Q: What is the target?

A: It is a SnoaL-like domain-containing protein from the Fusarium sambucinum species complex, possibly just one domain of it.

Q: The binder is a minibinder of 82 residues, and these are the sequences.

Target: MSQTTSKAGEFRSLYQKYIESFNTRDFEVMKSFYASPVNVMDKRQEPDDIIAMCKYLLESFPDWKGEVRHIVIEGDYMTVHFKDSGTHQGEFRGYQATGRKVETTEVSLYHVVDGKFAEVWPLVDFDTVVEQIK

Starting binder: DSDERRIKAIAKFLARLLKKWMKEGEDRDEIKKRLARLLILFNYMHGFSPSEIRKIWKELLKKLDDDGDGDDDDFDRARFRR

Predicted structure:
Amino acid sequence: MSQTTSKAGEFRSLYQKYIESFNTRDFEVMKSFYASPVNVMDKRQEPDDIIAMCKYLLESFPDWKGEVRHIVIEGDYMTVHFKDSGTHQGEFRGYQATGRKVETTEVSLYHVVDGKFAEVWPLVDFDTVVEQIK
Amino acid sequence: DSDERRIKAIAKFLARLLKKWMKEGEDRDEIKKRLARLLILFNYMHGFSPSEIRKIWKELLKKLDDDGDGDDDDFDRARFRR
């Protein structure tokens, strides 16, 4: 009998590889974790759309990174709580670069189907980011 | 810090993607589909006004239609710089 690998263990391993791909800016690898099409906030999108959003953010905060704090898994759903951080090095929401470090919270929900993220609800507290760069 | 500056930032980013895809020879209808999906996502994720997003959409479509010539700079400058 093979070693029993829990679904939760598989999802955690999947996510660690995924977040490493973002933190190393390996967008081709990052893109490969998503289904095509993928639903984002209940809207039909493509993995390239998610990458475009990431690139938009990185123009303002080139060192943006997500530190995973908690992962909660039930069935085929995974919620990830992050501490996100970066340095304000480009224009963001009308505010020119300030050089300030920012921190915020992200809670993102994923529906995993056949080892891919088929649906995602990414909720990043950008209002808190704006308060830090005003 | 005004809505105008915020909208300009997203418009510039999307215009760069549009120009990249045109330069790469991507199909015009495919470019439109990608831009439409991105505008939906940006509107939801970043809280942009739907009316301002519609203005961006209109300008992007015009730029897409003007892709092949020395183009009408006067017309494009007037519309884009608003």

Where is the site?

A: It spans a helical stretch of the target from Asp48 to Ser60, neighbouring strand and loop residues from Val40 to Glu46, a loop from Glu91 to Tyr95, and Phe126. The binder faces it with helices 1 and 2. Every structure and outcome here is computed, and none rests on a binding measurement.

Q: Each change is made in the binder, on the best design so far. What does Arg16Ile + Leu17Ala do?

A: In helix 1, Arg16 forms a salt bridge with target Glu59, and Leu17 grazes Ala52. The variant scores far below the starting design. It has no reliable pose, so new contacts are unknown, but losing the charge pair is a plausible cause.

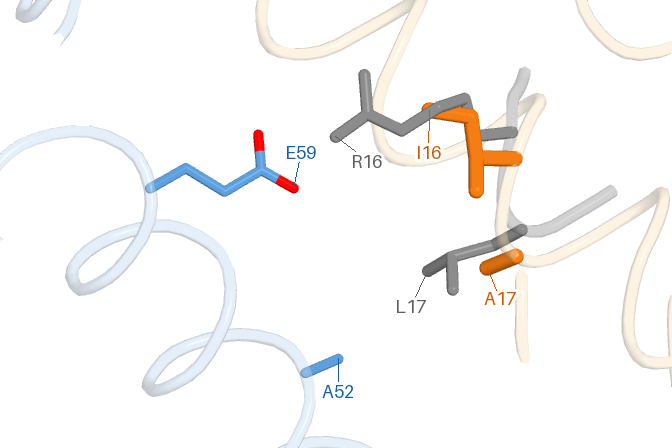
Arg16Ile + Leu17Ala laid onto the earlier pose near target Ala52 and Glu59, with old side chains gray, new ones orange and target residues blue. Each close-up shows one of several predicted models, with close polar atoms joined by dashes; the text counts only contacts that most of the models share.

Q: And Ile10Phe + Arg37Val?

A: Ile10 rests on target Tyr56. Arg37, in helix 2, lies along target Gln45, Glu46 and Asp49, with a salt bridge to Asp49 and a hydrogen bond from its own backbone to Gln45. Predicted affinity is much lower, and the placement is uncertain. Valine cannot pair with an acid, though the bulkier Phe10 may also contribute.

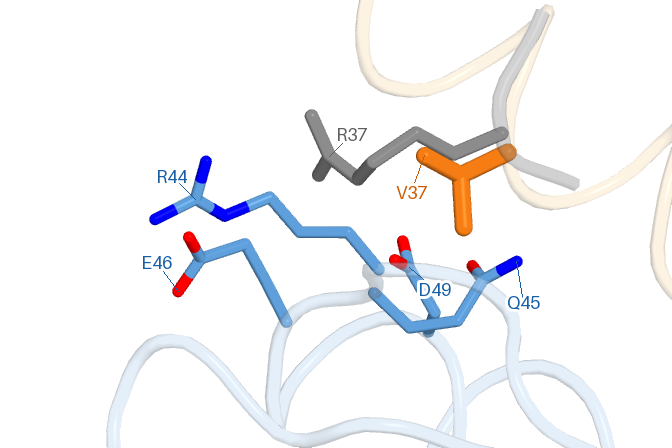
Arg37Val laid onto the earlier pose, with target Gln45, Glu46 and Asp49.

Q: What about Arg6Ile + Arg34Tyr + Leu41Tyr?

A: Arg6 leans on target Arg93, Arg34 has no lasting contact, and Leu41 sits among target Val40, Gln45, Asp49 and Met53. This is a far poorer predicted binder, without a trustworthy pose. Tyrosine may be too large for the space around position 41.

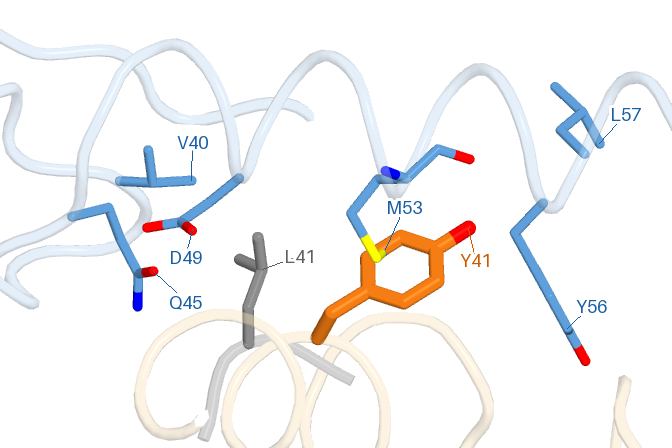
Leu41Tyr laid onto the earlier pose, among target Val40, Gln45, Asp49 and Met53.

Q: How does Ala9Gln + Tyr44Gln + His46Tyr fare?

A: Ala9 only brushes target Tyr56 and Glu91, Tyr44 lies against target Met41, and His46 hydrogen-bonds to target Arg93. The variant scores above the start and becomes the best design so far. Gln9 hydrogen-bonds to the target's Tyr56, Ser60 and Glu91 backbone. Gln44 bonds to the backbone of target Met41, while Tyr46 meets target Tyr56 and Phe126. The added polar bonds and aromatic packing may both help.

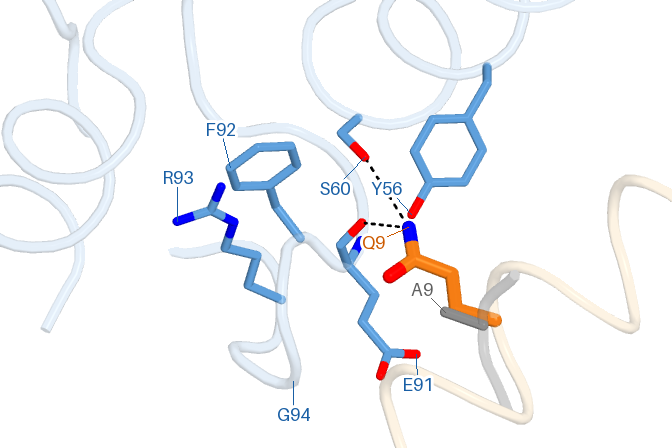
Ala9Gln with target Tyr56, Ser60 and Glu91.

Q: What comes of Leu38Lys + Ile40Trp + Leu41Met?

A: In helix 2, Leu38 touches target Asp49 and Ala52, Ile40 touches Lys43, and Leu41 touches Val40, Asp49 and Met53. Together the changes are expected to hurt badly. No dependable pose emerges; burying a lysine or accommodating a tryptophan could be the difficulty.

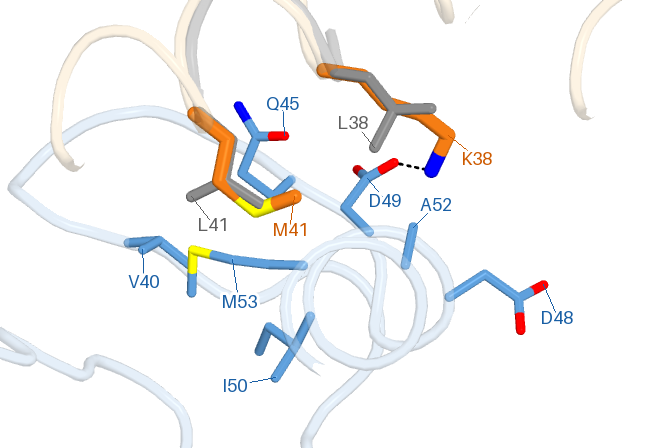
Leu41Met and Leu38Lys near target Asp49, Ala52 and Met53.

Q: And Ile40Ala + Gln44Asn?

A: Both old residues contact target Lys43, and Gln44 also bonds to the backbone of target Met41. Predicted affinity is far lower. Ala40 merely skims target Gln45, and Asn44 touches target Met41 without the hydrogen bond. The shorter side chains probably leave this edge poorly covered.

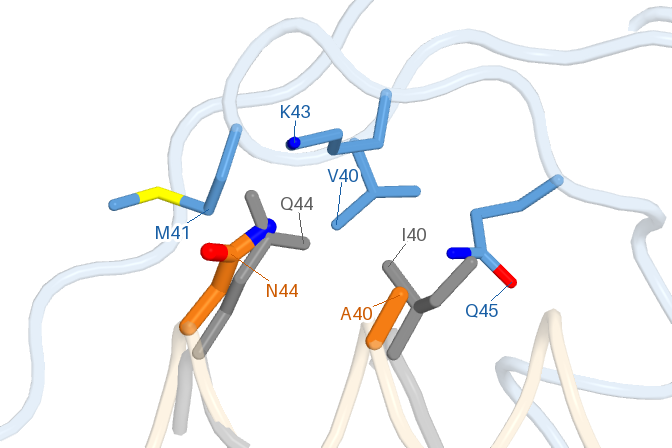
Gln44Asn and Ile40Ala beside target Met41, Lys43 and Gln45.

Q: What happens with Arg6Val + Leu41Ala?

A: Arg6 sits against target Arg93, close to a like charge, and Leu41 contacts target Val40, Asp49 and Met53. The variant scores about level with the best design so far and is not kept. Val6 still touches Arg93, while Ala41 retains only Met53. Relief of the repulsion may offset the lost packing.

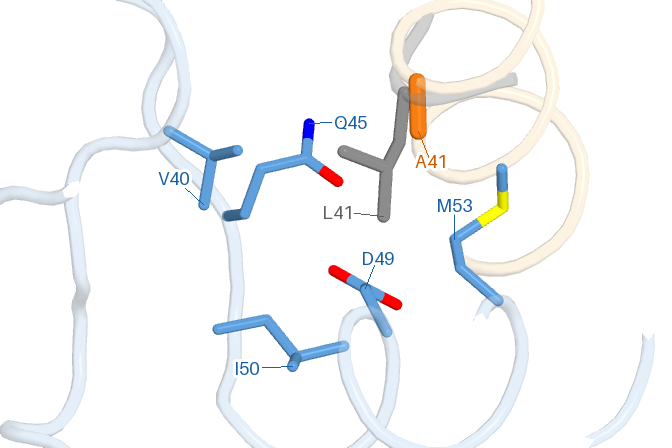
Leu41Ala with target Val40, Asp49 and Met53.

Q: How about Ser2Leu + Leu41Met?

A: Ser2, in helix 1, makes no steady contact, and Leu41 again lies against target Val40, Asp49 and Met53. The result is a better predicted binder, and both changes are carried forward. Leu2 reaches target Gly94 and Tyr95, while the binder's Met41 adds target Gln45 and Ile50 to what leucine touched. Either gain in packing could be responsible. Since Leu41Met also appeared alongside Leu38Lys + Ile40Trp, those partners are the likelier cause of that earlier drop.

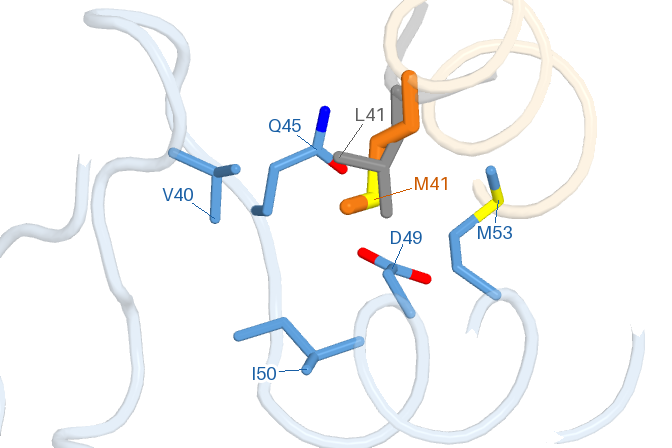
Leu41Met among target Val40, Gln45, Asp49, Ile50 and Met53.

Q: What does Gln9Trp + Phe13Arg + Tyr46Phe do?

A: All three old residues touch target Tyr56. Gln9 also bonds to the target's Glu91 backbone, Phe13 meets Glu59, and Tyr46 meets Arg93. The variant scores far below the best design so far. Arg13 gains a salt bridge to Glu59, but Trp9 and Phe46 leave Tyr56 and touch Phe92. Binder Ile10 also loses Tyr56, and Leu2 and Arg5 lose target Gly94. The new charge pair apparently cannot repay that disruption.

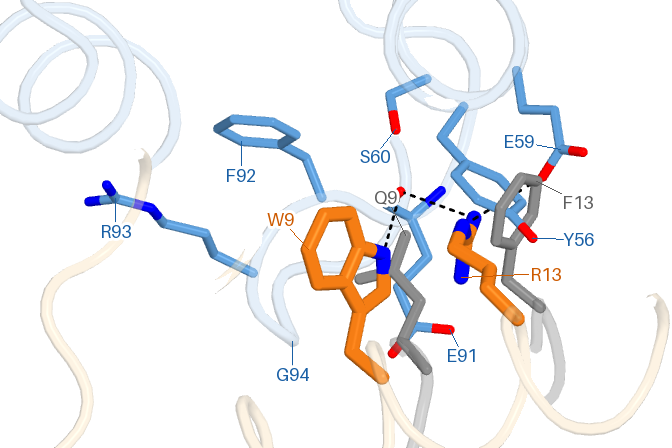
Gln9Trp and Phe13Arg near target Tyr56, Glu59, Glu91 and Phe92.

Q: And Arg5Lys + Arg6Glu + Phe42Leu?

A: Arg5 hydrogen-bonds to the backbone of target Gly94, Arg6 rests on Arg93, and Phe42 covers Met53 and Tyr56. This set is expected to hurt greatly. Glu6 and Leu42 keep the same partners, but Lys5 loses the bond, and binder Leu2 comes away from Gly94 and Tyr95. A looser hold on that loop may be the reason.

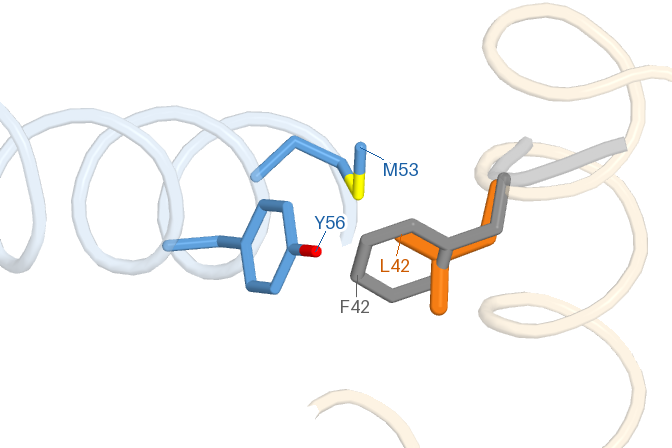
Phe42Leu against target Met53 and Tyr56.

Q: Where does Gln9Tyr + Ile10Phe + Met41Asn land?

A: Gln9 and Ile10 contact target Tyr56, with Gln9 also bonded to the Glu91 backbone. The binder's Met41 nestles among target Val40, Gln45, Asp49, Ile50 and Met53. Predicted affinity is much lower. Tyr9 trades the backbone bond for one to Glu59, Phe10 stays on Tyr56, and Asn41 bonds to Gln45 but loses Val40, Asp49 and Ile50. A polar amide may sit poorly in that partly greasy hollow.

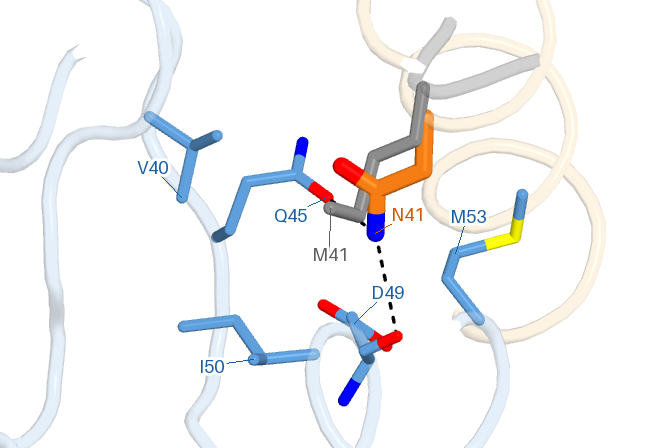
Met41Asn with target Val40, Gln45, Ile50 and Met53.

Q: What about Gln44Trp + Arg79Ile?

A: Gln44 touches target Met41 and bonds to its backbone; Arg79, in a binder loop, has no regular partner. Predicted affinity is essentially unchanged, so neither change is adopted. Trp44 lies on target Met41 and Pro122, perhaps replacing the hydrogen bond with packing, and Ile79 stays clear of the target.

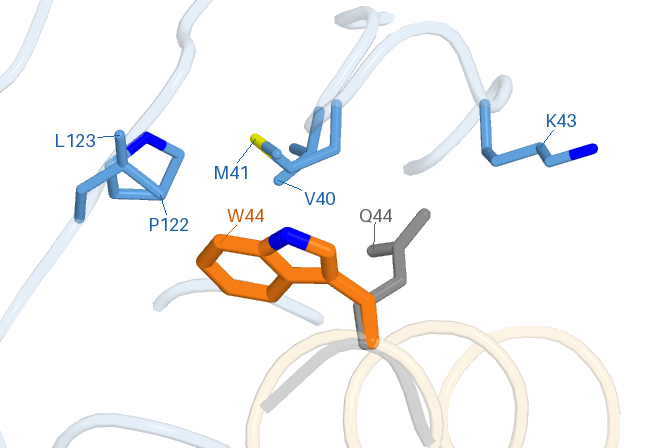
Gln44Trp beside target Met41 and Pro122.

Q: And Phe42Ile + Met45Asp?

A: Both old residues press on target Met53, with Phe42 also on Tyr56 and Met45 on Phe126. The variant is a much poorer predicted binder. It adopts a different pose, with Ile42 on target Val107 and Asp45 bonding to target Arg69, His81 and Thr105. The original hydrophobic patch probably cannot accommodate a buried acid.

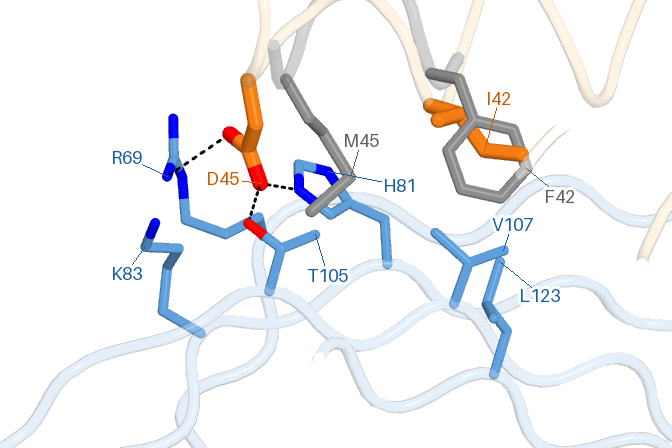
Met45Asp and Phe42Ile, with the old binder laid onto the new pose, near target Arg69, His81, Thr105 and Val107.

Q: How does Arg37His + Ile40Glu fare?

A: Arg37 holds the salt bridge to target Asp49, and Ile40 lies against target Lys43. The variant scores far below the best design so far and has no convincing pose. Histidine is shorter and mostly neutral, and Glu40 brings negative charge toward an already acidic stretch, so either may be at fault.

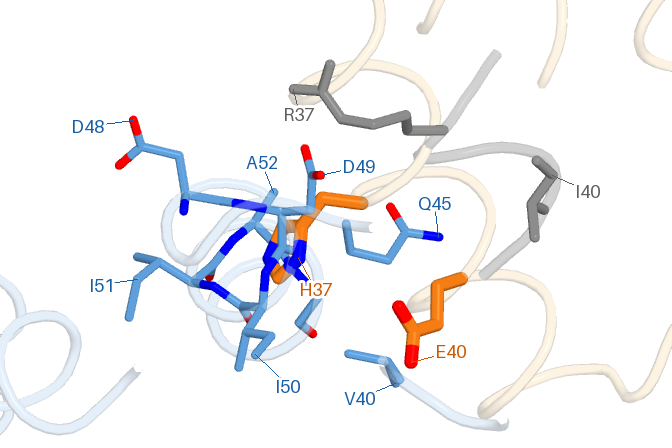
Arg37His and Ile40Glu laid onto the earlier pose, near target Gln45, Asp48 and Asp49.

Q: What comes of Ile10Glu + Arg37Gln + Arg81His?

A: Ile10 contacts target Tyr56, Arg37 pairs with Asp49, and Arg81, in a binder loop, has no settled contact. Predicted affinity is sharply lower. Gln37 bonds to target Gln45 and the Arg44 backbone but lacks the salt bridge, Glu10 hardly reaches Tyr56, and His81 stays free. The lost charge pair and lost packing are both suspects.

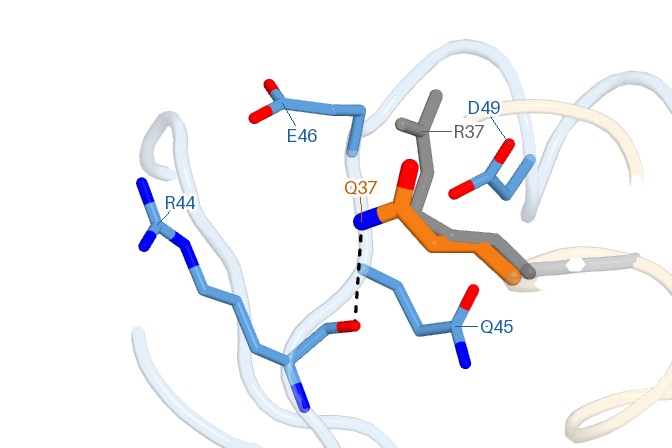
Arg37Gln with target Arg44, Gln45, Glu46 and Asp49.

Q: And Leu38Phe + Gln44Glu?

A: Leu38 fits against target Asp49 and Ala52, and Gln44 bonds to the backbone of target Met41. The pair is expected to hurt severely, and the binder cannot be placed with confidence. Phenylalanine may crowd the target helix, while glutamate lacks glutamine's hydrogen-bond donor.

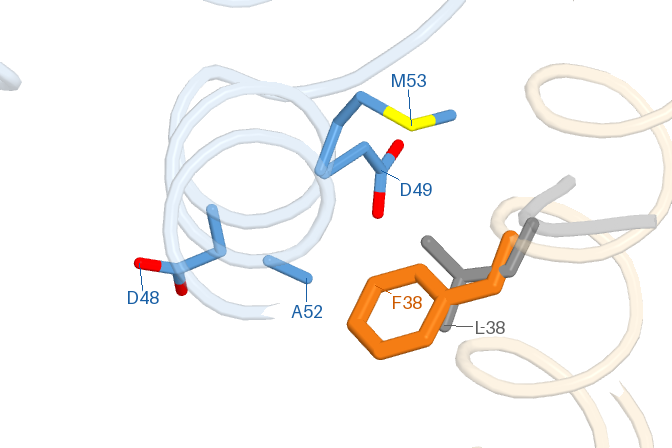
Leu38Phe near target Asp49, Ala52 and Met53.

Q: What does Arg16Leu + Arg37Phe do?

A: These arginines form salt bridges with target Glu59 and Asp49, respectively. The variant is a far poorer predicted binder, with no well-defined pose. Hydrophobic replacements would leave both acids without their partners, which likely explains it.

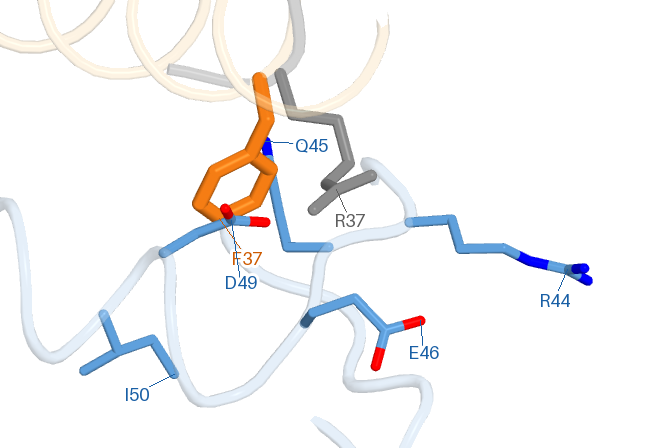
Arg37Phe laid onto the earlier pose, with target Gln45, Glu46 and Asp49.

Q: How about Lys33Glu + Tyr46Phe?

A: Lys33, in helix 2, has no steady contact, and Tyr46 touches target Tyr56 and Arg93. Predicted affinity is higher, making this the best design so far. Phe46 keeps both partners and adds target Phe92, so a ring without a hydroxyl may suit this aromatic corner. Glu33 stays off the target, though an indirect effect is possible. The earlier drop involving Tyr46Phe thus more likely came from Gln9Trp or Phe13Arg.

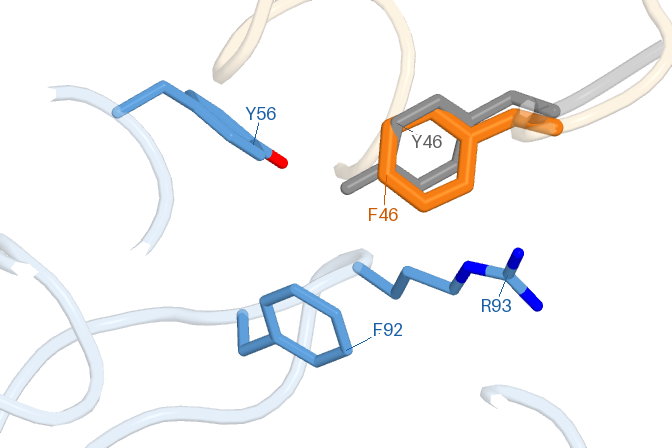
Tyr46Phe among target Tyr56, Phe92 and Arg93.

Q: And Arg6Asn + Arg79Tyr?

A: Arg6 leans on target Arg93, and Arg79 just brushes target Lys43. The variant scores about the same as the best design so far and is set aside. Asn6 still touches Arg93, and Tyr79 finds no steady partner, suggesting that neither arginine is essential.

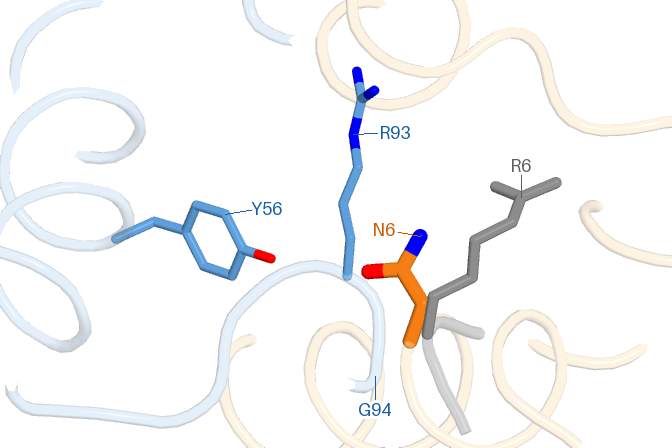
Arg6Asn near target Tyr56, Arg93 and Gly94.

Q: Which design is best overall?

A: It is the start with Ser2Leu + Ala9Gln + Lys33Glu + Leu41Met + Tyr44Gln + His46Phe. It scores far above the starting design, and its interface is predicted with confidence.

Final binder: DLDERRIKQIAKFLARLLKKWMKEGEDRDEIKERLARLLIMFNQMFGFSPSEIRKIWKELLKKLDDDGDGDDDDFDRARFRR

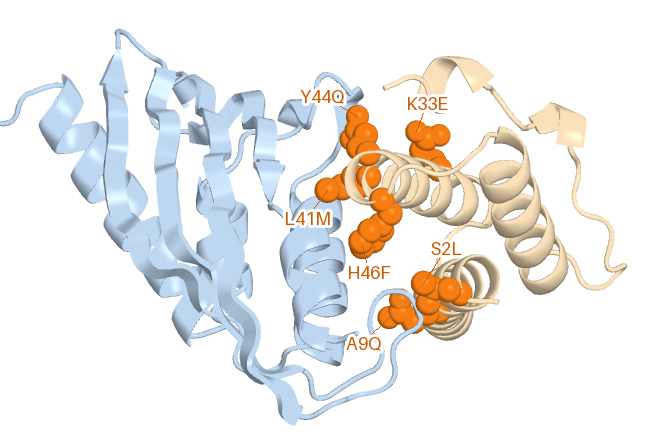
The whole final complex, with the target pale blue, the binder pale orange and side chains that differ from the start as orange spheres.

Q: What does this target want from a binder?

A: The predictions favor a hydrophobic centre over target Met53, Tyr56, Phe92 and Phe126, supplied by binder Ile10, Phe13, Phe42, Met45 and Phe46, with Leu38 and Ile40 alongside. Binder position 41 does well with flexible methionine, although alanine is tolerated in one pairing.

Around that centre, they favor binder Arg16 and Arg37 opposite target Glu59 and Asp49; every variant replacing either scores far lower. The target's Glu91 to Tyr95 loop suits binder Gln9 and Arg5 for backbone hydrogen bonds, and Leu2 for packing. Binder position 44 accepts glutamine or tryptophan against target Met41, and positions 6 and 79 have some freedom.

The predictions argue against acids at binder positions 10, 40, 44 and 45, lysine at 38, and aromatic rings at 9, 10, 38, 40 and 41. Because changes always come in groups, these preferences are inferences, firmest where a pattern repeats, as at Arg37.